# Mutations in a nanobody designed against a RimJ/RimL family N-acetyltransferase

The starting design was a 126-residue nanobody (VHH), modelled with all three CDRs against a RimJ/RimL family protein N-acetyltransferase from Niveibacterium. Every structure was predicted, and every binding outcome was inferred from those structures, not measured.

Target sequence: MLTAPPPKLQLEPLAAHHAAPFWPHAQDAALYAYVPIEQPESEVAVAAWFARLAAGAPAALQEEWLNWAVVLPTEDAVAGIVQATVVPDGEAELAYLIAPAFWQRGIGYHAVRMMIDWLWRERAVTTLRAVADTRNLRSQQLLERLGFVLAGEVPSSIRGEPSIDRVYAGHVRGVQRVA

Starting nanobody: QVQLQESGGGLVQPGSSLRLSCAASGFAIDLVFMHWVRQAPGKGPEWVSIISADKGSTNYATSVKGRFSISRDNPSKTLYLQMNSLRPEDSAVYYCARLGSFIPTSELGWALFPYRGQGTQVTVSS

A model of the two together, with the target as the first chain:
């Protein structure tokens, strides 16, 4: 029994047209601080980025790239994206970007939960991984609230500079543990 | 900082075998998906093989399937590529690599593998 309604958000398969409602929020540099991407210079650059993601993984990689826009219909806005890289053995690596204007509203938490439920139902994903830069406390806290457990650290790079990712391991919770 | 170090390359004749090693300093190699990627002169990177994190499931590019085998030894933090029946078109620098945790906006290619070693040269002379 919920005492408050869930956030009114939808996950839509990512497309170039999501750039326009995202662009006003995509300009906050804090969004890019701990992820290995360049901040887009314009709405056109965001649309090109979303189109590239929507095109999916190159066939040679033999993995699937899934991307959704986090849509807030009552606000006529896109809060960010959620992403999964799925390999055939039922393992997935998750990523997400939620613009600072939408932090502290449960939006990131519910968007990632919706994606996890979809991955279980539609791709038989059972095991999950996500990484967060060691300095990105917000992302680490979100993963812990989702039930992920710190499994270790691996080296990484952000825009050519050395960095360290914390690796969080999780399992799809929605079906298998209720029995 | 932590490094990936490839070794085991060399000059061999067609039909030969080589075993490449990749030593990971400072992290467990089963924490993330690990890849082999190669680059021939004047070409972009070509994905070769993957081993998944928990289940250790493997997959290969069609050009090497049946000839190459990826494996790992978690206690020694070492990734391997066994290459059999080598052909001149397998000549390349071979890298062990980690796929980026967030798919980048830039051109596909090395942007997908931001963390990798310095590579080891394999040359198969016809």
């Amino acid at each position: 029994m919920l005492t408050a309604p869930p956030p009114k958000l939808q996950l839509e398969p990512l497309a170039a047209h999501h750039a326009a409602p995202f662009w006003p929020h995509a300009q906050d540099a804090a969004l890019y601080a701990y992820v290995p991407i360049e901040q887009p210079e314009s709405e056109v650059a965001v649309a090109a980025w979303f189109a590239r993601l929507a095109a999916g993984a190159p066939a040679a990689l033999q993995e699937e790239w899934l991307n959704w826009a986090v849509v807030l219909p009552t606000e006529d806005a896109v809060a960010g994206i959620v992403q999964a890289t799925v390999v055939p053995d039922g393992e997935a690596e998750l990523a997400y970007l939620i613009a600072p204007a939408f932090w502290q509203r449960g939006i990131g938490y519910h968007a990632v939960r919706m994606m996890i439920d979809w991955l279980w139902r539609e791709r038989a994903v059972t095991t999950l991984r996500a990484v967060a830069d060691t300095r990105n406390l917000r992302s680490q806290q979100l993963l812990e609230r989702l039930g992920f457990v710190l499994a270790g650290e691996v080296p990484s790079s952000i825009r050519g500079e050395p960095s360290i990712d914390r690796v969080y391991a999780g399992h799809v919770r929605g079906v298998q543990r209720v029995a | 900082q932590v490094q990936l170090q490839e070794s085991g390359g060399g000059l061999v004749q067609p039909g030969s075998s080589l075993r490449l090693s990749c030593a990971a300093s400072g992290f467990a190699i089963d924490l993330v998906f690990m890849h082999w990627v190669r680059q021939a002169p004047g070409k972009g990177p070509e994905w070769v093989s993957i081993i998944s994190a928990d289940k250790g499931s493997t997959n290969y590019a069609t050009s090497v399937k049946g000839r190459f085998s990826i494996s790992r030894d978690n206690p020694s933090k070492t990734l391997y590529l066994q290459m059999n029946s080598l052909r001149p078109e397998d000549s390349a620098v071979y890298y062990c690599a980690r796929l980026g945790s967030f798919i980048p906006t830039s051109e596909l290619g090395w942007a997908l593998f931001p963390y990798r070693g310095q590579g080891t040269q394999v040359t198969v002379s016809s």

Residues were numbered sequentially along each chain, without an antibody numbering scheme. CDR1 lay along the target strand from Ala151 to Pro155, and CDR2 faced the acidic target residues Asp89 and Glu91. CDR3 set its Phe102 in a largely hydrophobic site that included the target's Ile37, Ile81 and Tyr96. Framework residue Trp47 rested against target residues Ala60 to Gln62.

## D54A

Asp54 in CDR2 formed a salt bridge with target Arg129 and a backbone hydrogen bond to target Glu91, whose negative charge lay close to its own. With alanine here, predicted binding was stronger, and the mutant became the current lead. The backbone bond survived and the salt bridge disappeared, suggesting that repulsion from Glu91 had cost more than the ion pair returned.

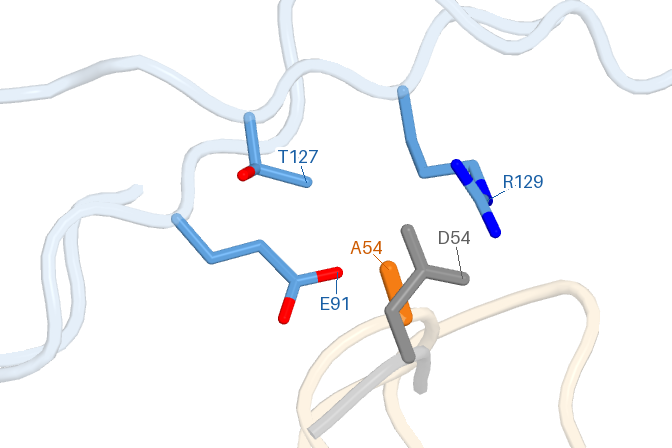
D54A beside target Glu91 and Arg129, with the old side chain in gray, the new one in orange and target residues in blue. The close-ups each come from a single predicted structure, whose polar contacts are dashed; only those that persist from model to model count as bonds in the text.

## R98T

In CDR3, Arg98 hydrogen-bonded to the backbone of target Pro155 and paired with target Asp165. Threonine weakened the modelled interaction and was not kept. It made no lasting contact with the target, probably because a short, neutral side chain could supply neither arginine's reach nor its charge.

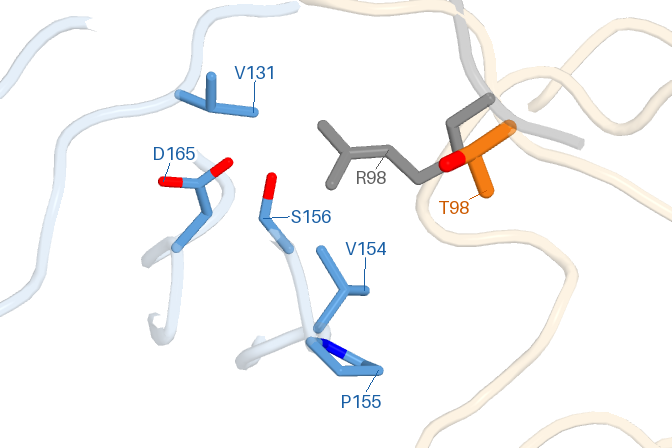
R98T with target Val154, Pro155, Ser156 and Asp165.

## G56H

Gly56 in CDR2 only grazed target Glu91. The histidine mutant had weaker predicted binding than the current lead, so glycine stayed. His56 found no steady partner, and the nanobody's Leu31 and Phe33 lost some packing, although its Ser52 gained a hydrogen bond. Glycine may have allowed a loop conformation that histidine strained.

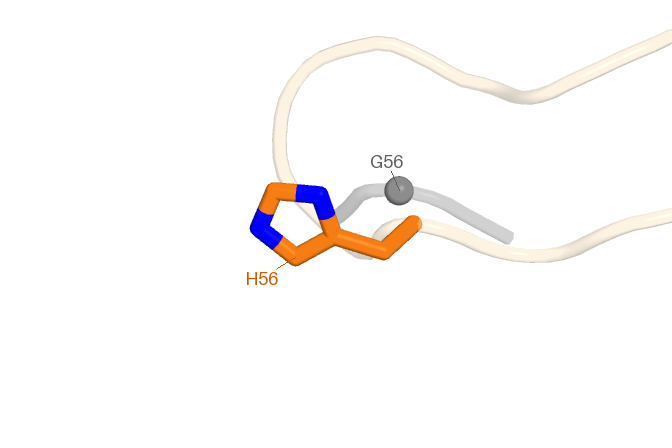
G56H, with no target residue near enough to be drawn.

## L31N, S52R and F102Y

Nanobody Leu31 lay against target Ala151, Gly152, Val154 and Val167, and nanobody Ser52 hydrogen-bonded to target Glu91. Phe102 in CDR3 sat among the target's Ile37, Trp49, Ile81, Gln83, Ala95, Tyr96 and Leu97. Replacing all three made the modelled interaction far weaker, and the current lead stood.

Asn31 kept a backbone bond to target Arg129 but lost the strand packing. The new arginine traded Glu91 for target Val87 and the backbone of target Leu61. Tyr102 hydrogen-bonded to the Tyr96 backbone and met target Val35 and Pro36, but left Trp49, Ile81, Gln83 and Leu97. Lost hydrophobic packing was a plausible cause, though no single mutation could be blamed.

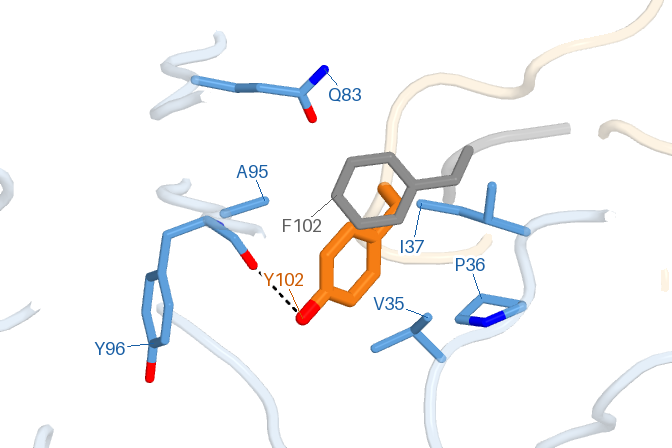
F102Y, with the old binder laid onto the new pose, among target Val35, Pro36, Ile37, Gln83, Ala95 and Tyr96.

## S52T, F102W and S106G

This mutant altered nanobody Ser52, bonded to target Glu91, along with Phe102 in the hydrophobic site and Ser106, which brushed target Arg52. The modelled interaction grew stronger, and all three mutations were carried forward.

Thr52 retained the hydrogen bond and added packing against target Val87. Trp102 gave up target Trp49 but reached target Val35 and Pro36 while holding the rest of the site. Gly106 remained marginal. A larger ring and an added methyl group may have filled the interface better, but their effects were not separated.

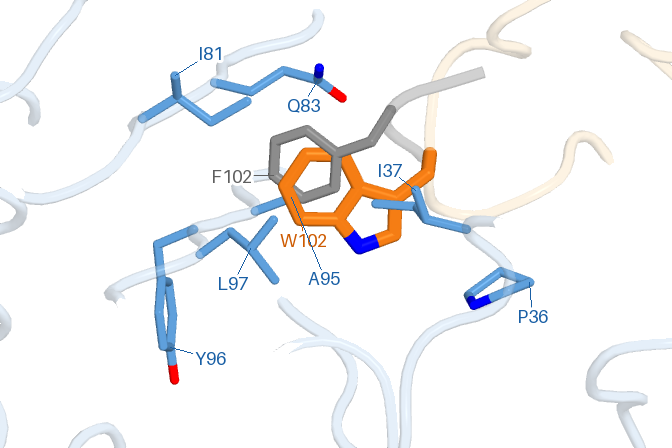
F102W among target Pro36, Ile37, Ile81, Gln83, Ala95, Tyr96 and Leu97.

## Y115H

Tyr115 in CDR3 rested on target Ser156, hydrogen-bonding to it and to the backbone of target Ser157. Histidine left predicted binding about the same, and tyrosine was retained. His115 preserved the packing without the hydrogen bonds, which implied that those bonds contributed little.

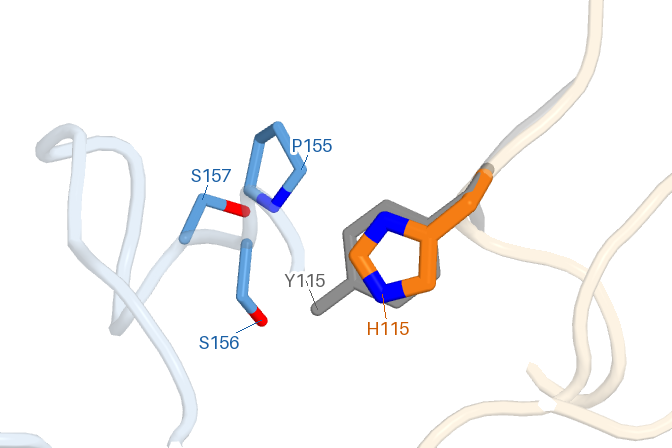
Y115H next to target Pro155, Ser156 and Ser157.

## N59M

Asn59 in CDR2 hydrogen-bonded to target Gln62 and touched target Pro88. The methionine mutant was predicted to bind much like the current lead and was not adopted. Met59 kept only the Pro88 contact. Nanobody Thr52 gained contacts with target Asp89, perhaps offsetting both the missing bond and reduced packing on target Val87.

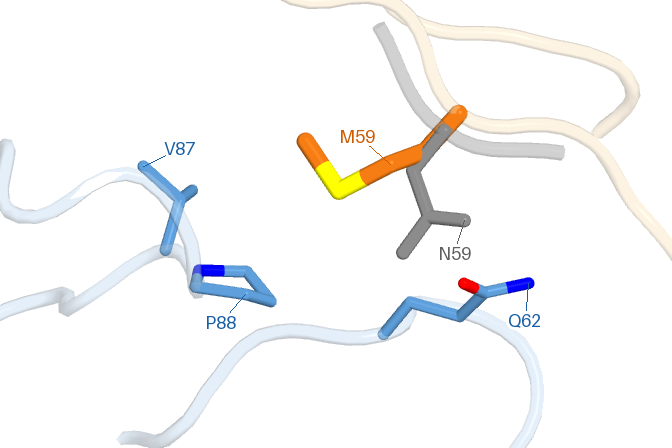
N59M with target Gln62, Val87 and Pro88.

## L31F, S101G and E107R

Leu31 in CDR1 covered target Ala151, Gly152 and Val154. In CDR3, Ser101 lightly touched target residues including Glu93 and Ala95, while Glu107 had no stable partner. Predicted binding fell with the three mutations, and none was kept.

Phe31 lost Val154, Gly101 remained in faint contact, and Arg107 did not engage the target. Nanobody Trp102 also lost target Ile81. A poorer fit on the strand or a looser CDR3 could have been responsible.

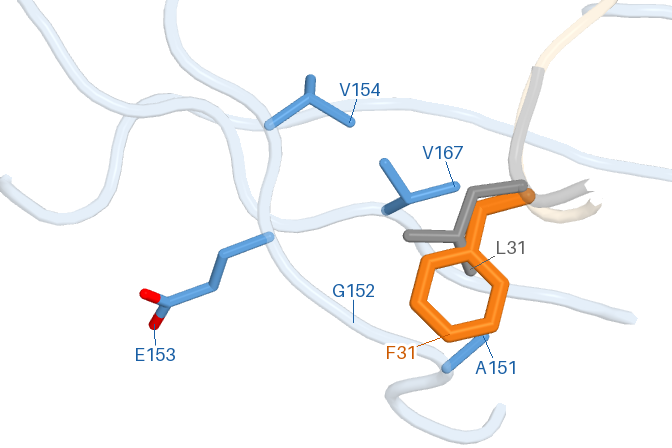
L31F against target Ala151, Gly152, Glu153, Val154 and Val167.

## G106T

Gly106 in CDR3 made only glancing contact with target Arg52. The modelled interaction was essentially unchanged by threonine, so the current lead stood. Thr106 formed a backbone hydrogen bond to Arg52 while nanobody Leu108 lost its packing on that residue, possibly an even exchange.

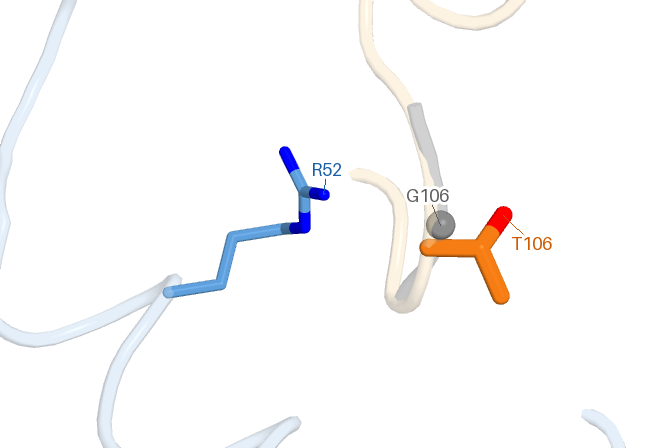
G106T beside target Arg52.

## L99R

Leu99 in CDR3 lay just within reach of target Glu63. Arginine strengthened predicted binding, and this mutant became the current lead. Arg99 formed a salt bridge with Glu63, and nanobody Thr52 added packing against target Glu91. The gain probably came from giving an acidic residue a complementary charge where leucine had offered little.

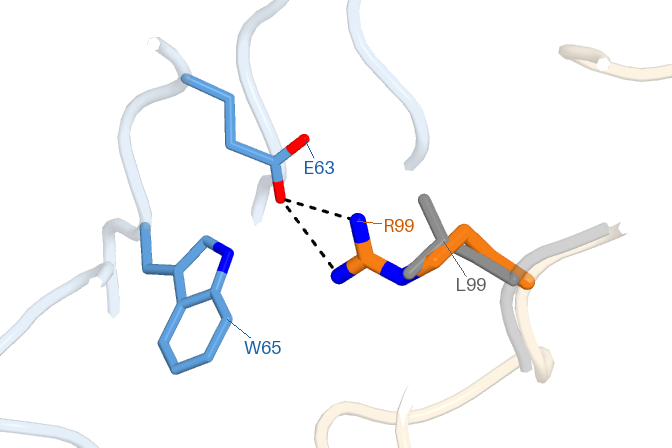
L99R with target Glu63 and Trp65.

## I50V, I103W and T105W

Ile50 in CDR2 touched target Val87. In CDR3, Ile103 fitted against target Leu53, Trp65 and Gln83, with a backbone bond to Gln83, and Thr105 leaned on target Trp49. Together the mutations gave a weaker modelled interaction and were dropped.

Val50 no longer reached the target, and Trp103 lost Trp65 and the backbone bond. Trp105 spread onto target Ile37, Glu38 and Pro40 and hydrogen-bonded to the Glu38 backbone. This added surface apparently did not make up for the disturbed fit, although individual effects were unresolved.

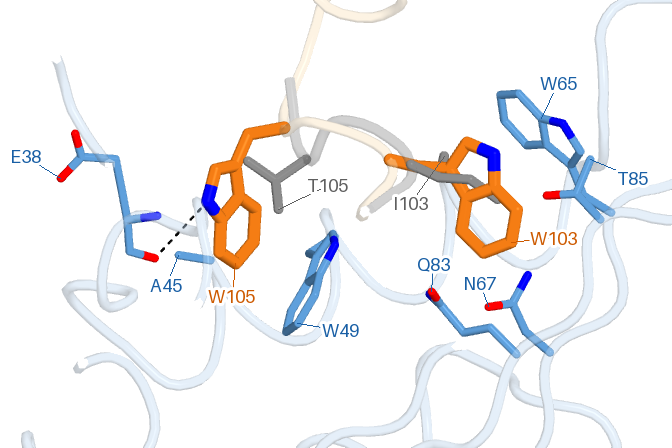
I103W and T105W among target residues including Glu38, Trp49, Trp65 and Gln83.

## L31W

Nanobody Leu31 still covered target Ala151, Gly152 and Val154, with its backbone bonded to target Arg129. Predicted binding held level with tryptophan, and leucine stayed. Trp31 kept the bond and exchanged Val154 for target Glu153, suggesting that this surface could accommodate another large hydrophobic side chain.

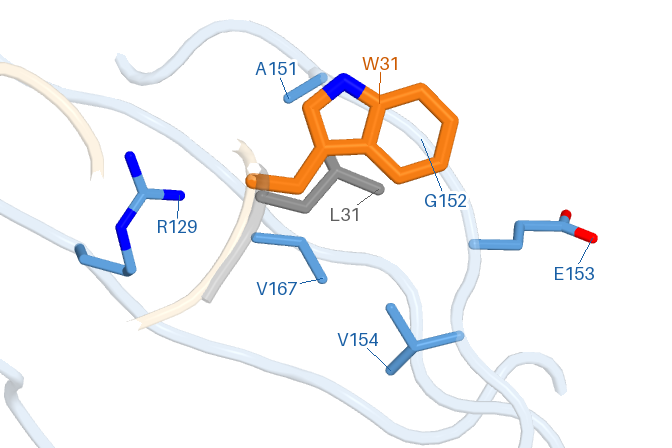
L31W with target Arg129, Ala151 to Val154, and Val167.

## G106T in the Arg99 background

In the current lead, now carrying Arg99, Gly106 still skimmed target Arg52. Threonine again made no appreciable difference to predicted binding and was not retained. This time Thr106 stayed peripheral, and neighbouring Thr105 gained a backbone bond to Arg52. The position appeared tolerant of either residue.

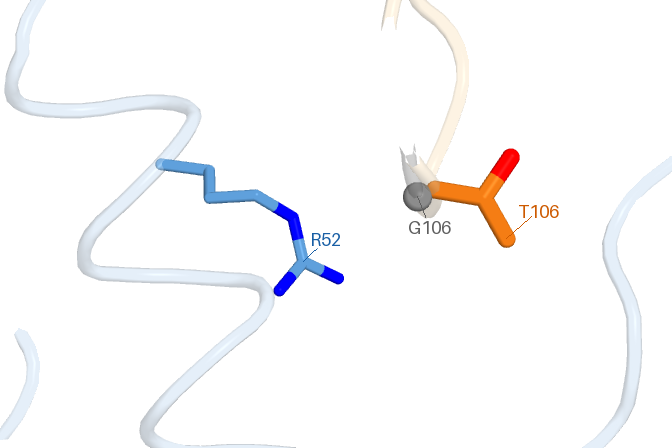
G106T and target Arg52.

## E107D

Glu107 in CDR3 had no persistent contact with the target. Shortening it to aspartate left the modelled interaction about as strong as before, and the current lead was unchanged. Asp107 only brushed target Arg52, probably too loosely for the opposite charges to matter.

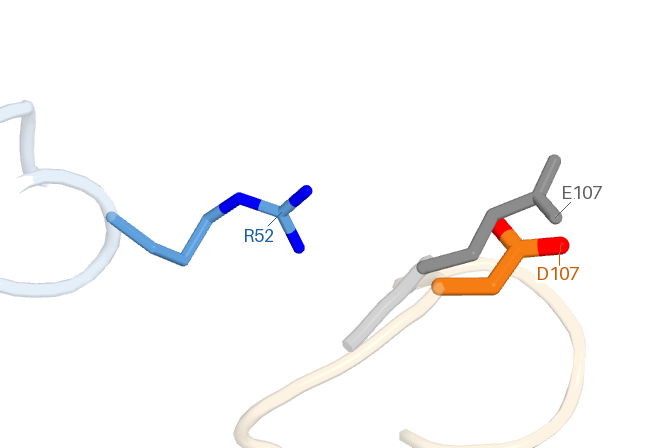
E107D near target Arg52.

## F27V, S57Q and R99K

Phe27 in CDR1 rested on target Val154 and Pro155. Ser57 in CDR2 contacted target Pro88 and hydrogen-bonded to target Asp89, and Arg99 in CDR3 paired with target Glu63. Predicted binding was weaker for the triple mutant, which was set aside.

Val27 lost Val154, Gln57 left Pro88 and bonded to the Asp89 backbone instead, and Lys99 preserved the salt bridge. Nanobody Ile50 and Thr52 also came away from target Val87. Thinner packing seemed a likelier cause than charge, but no mutation was tested alone.

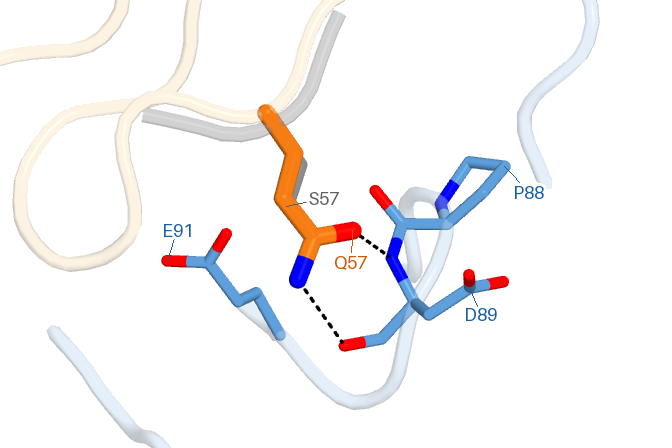
S57Q with target Pro88, Asp89 and Glu91.

## The design with S52T, D54A, L99R, F102W and S106G

The best design of the series carried these five mutations. Its predicted binding was far stronger than that of the starting nanobody, and its interface was modelled with confidence.

Final nanobody: QVQLQESGGGLVQPGSSLRLSCAASGFAIDLVFMHWVRQAPGKGPEWVSIITAAKGSTNYATSVKGRFSISRDNPSKTLYLQMNSLRPEDSAVYYCARRGSWIPTGELGWALFPYRGQGTQVTVSS

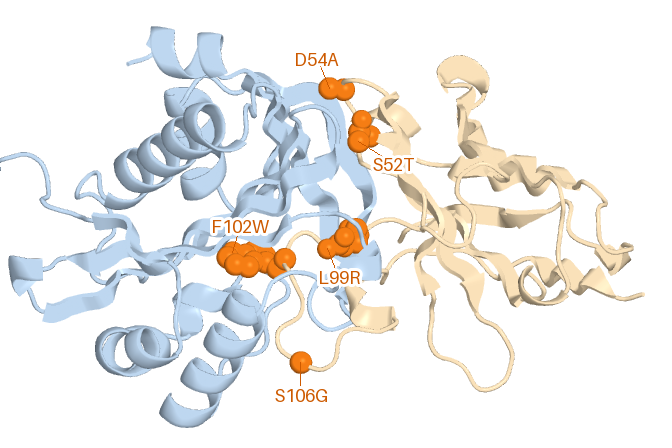
The whole final complex, with the target in pale blue, the binder in pale orange and the side chains that differ from the start as orange spheres.

## What the predictions favored

The predictions favored a hydrophobic CDR3, with a large aromatic residue at 102 reaching target Ile81 and Leu97, and Ile103, Leu108 and Leu112 gathered around target Trp65. Arginine suited nanobody position 98, reaching target Val154 to Ser156, and position 99, opposite target Glu63.

Facing target Val87 to Glu91, the favored CDR2 had compact, uncharged residues in Thr52, Ala54, Gly56 and Ser57, supported by its Ile50 and Lys55. In CDR1, hydrophobic side chains at 27 and 31 covered the target strand around Val154. Nanobody positions 59, 106, 107 and 115 tolerated the single substitutions tried.

The predictions argued against an acid at nanobody position 54, threonine at 98 and histidine at 56. Less certainly, because they came only in combinations, they disfavored asparagine at 31, arginine at 52, tyrosine at 102, tryptophans at 103 and 105, and smaller side chains at 27 and 50.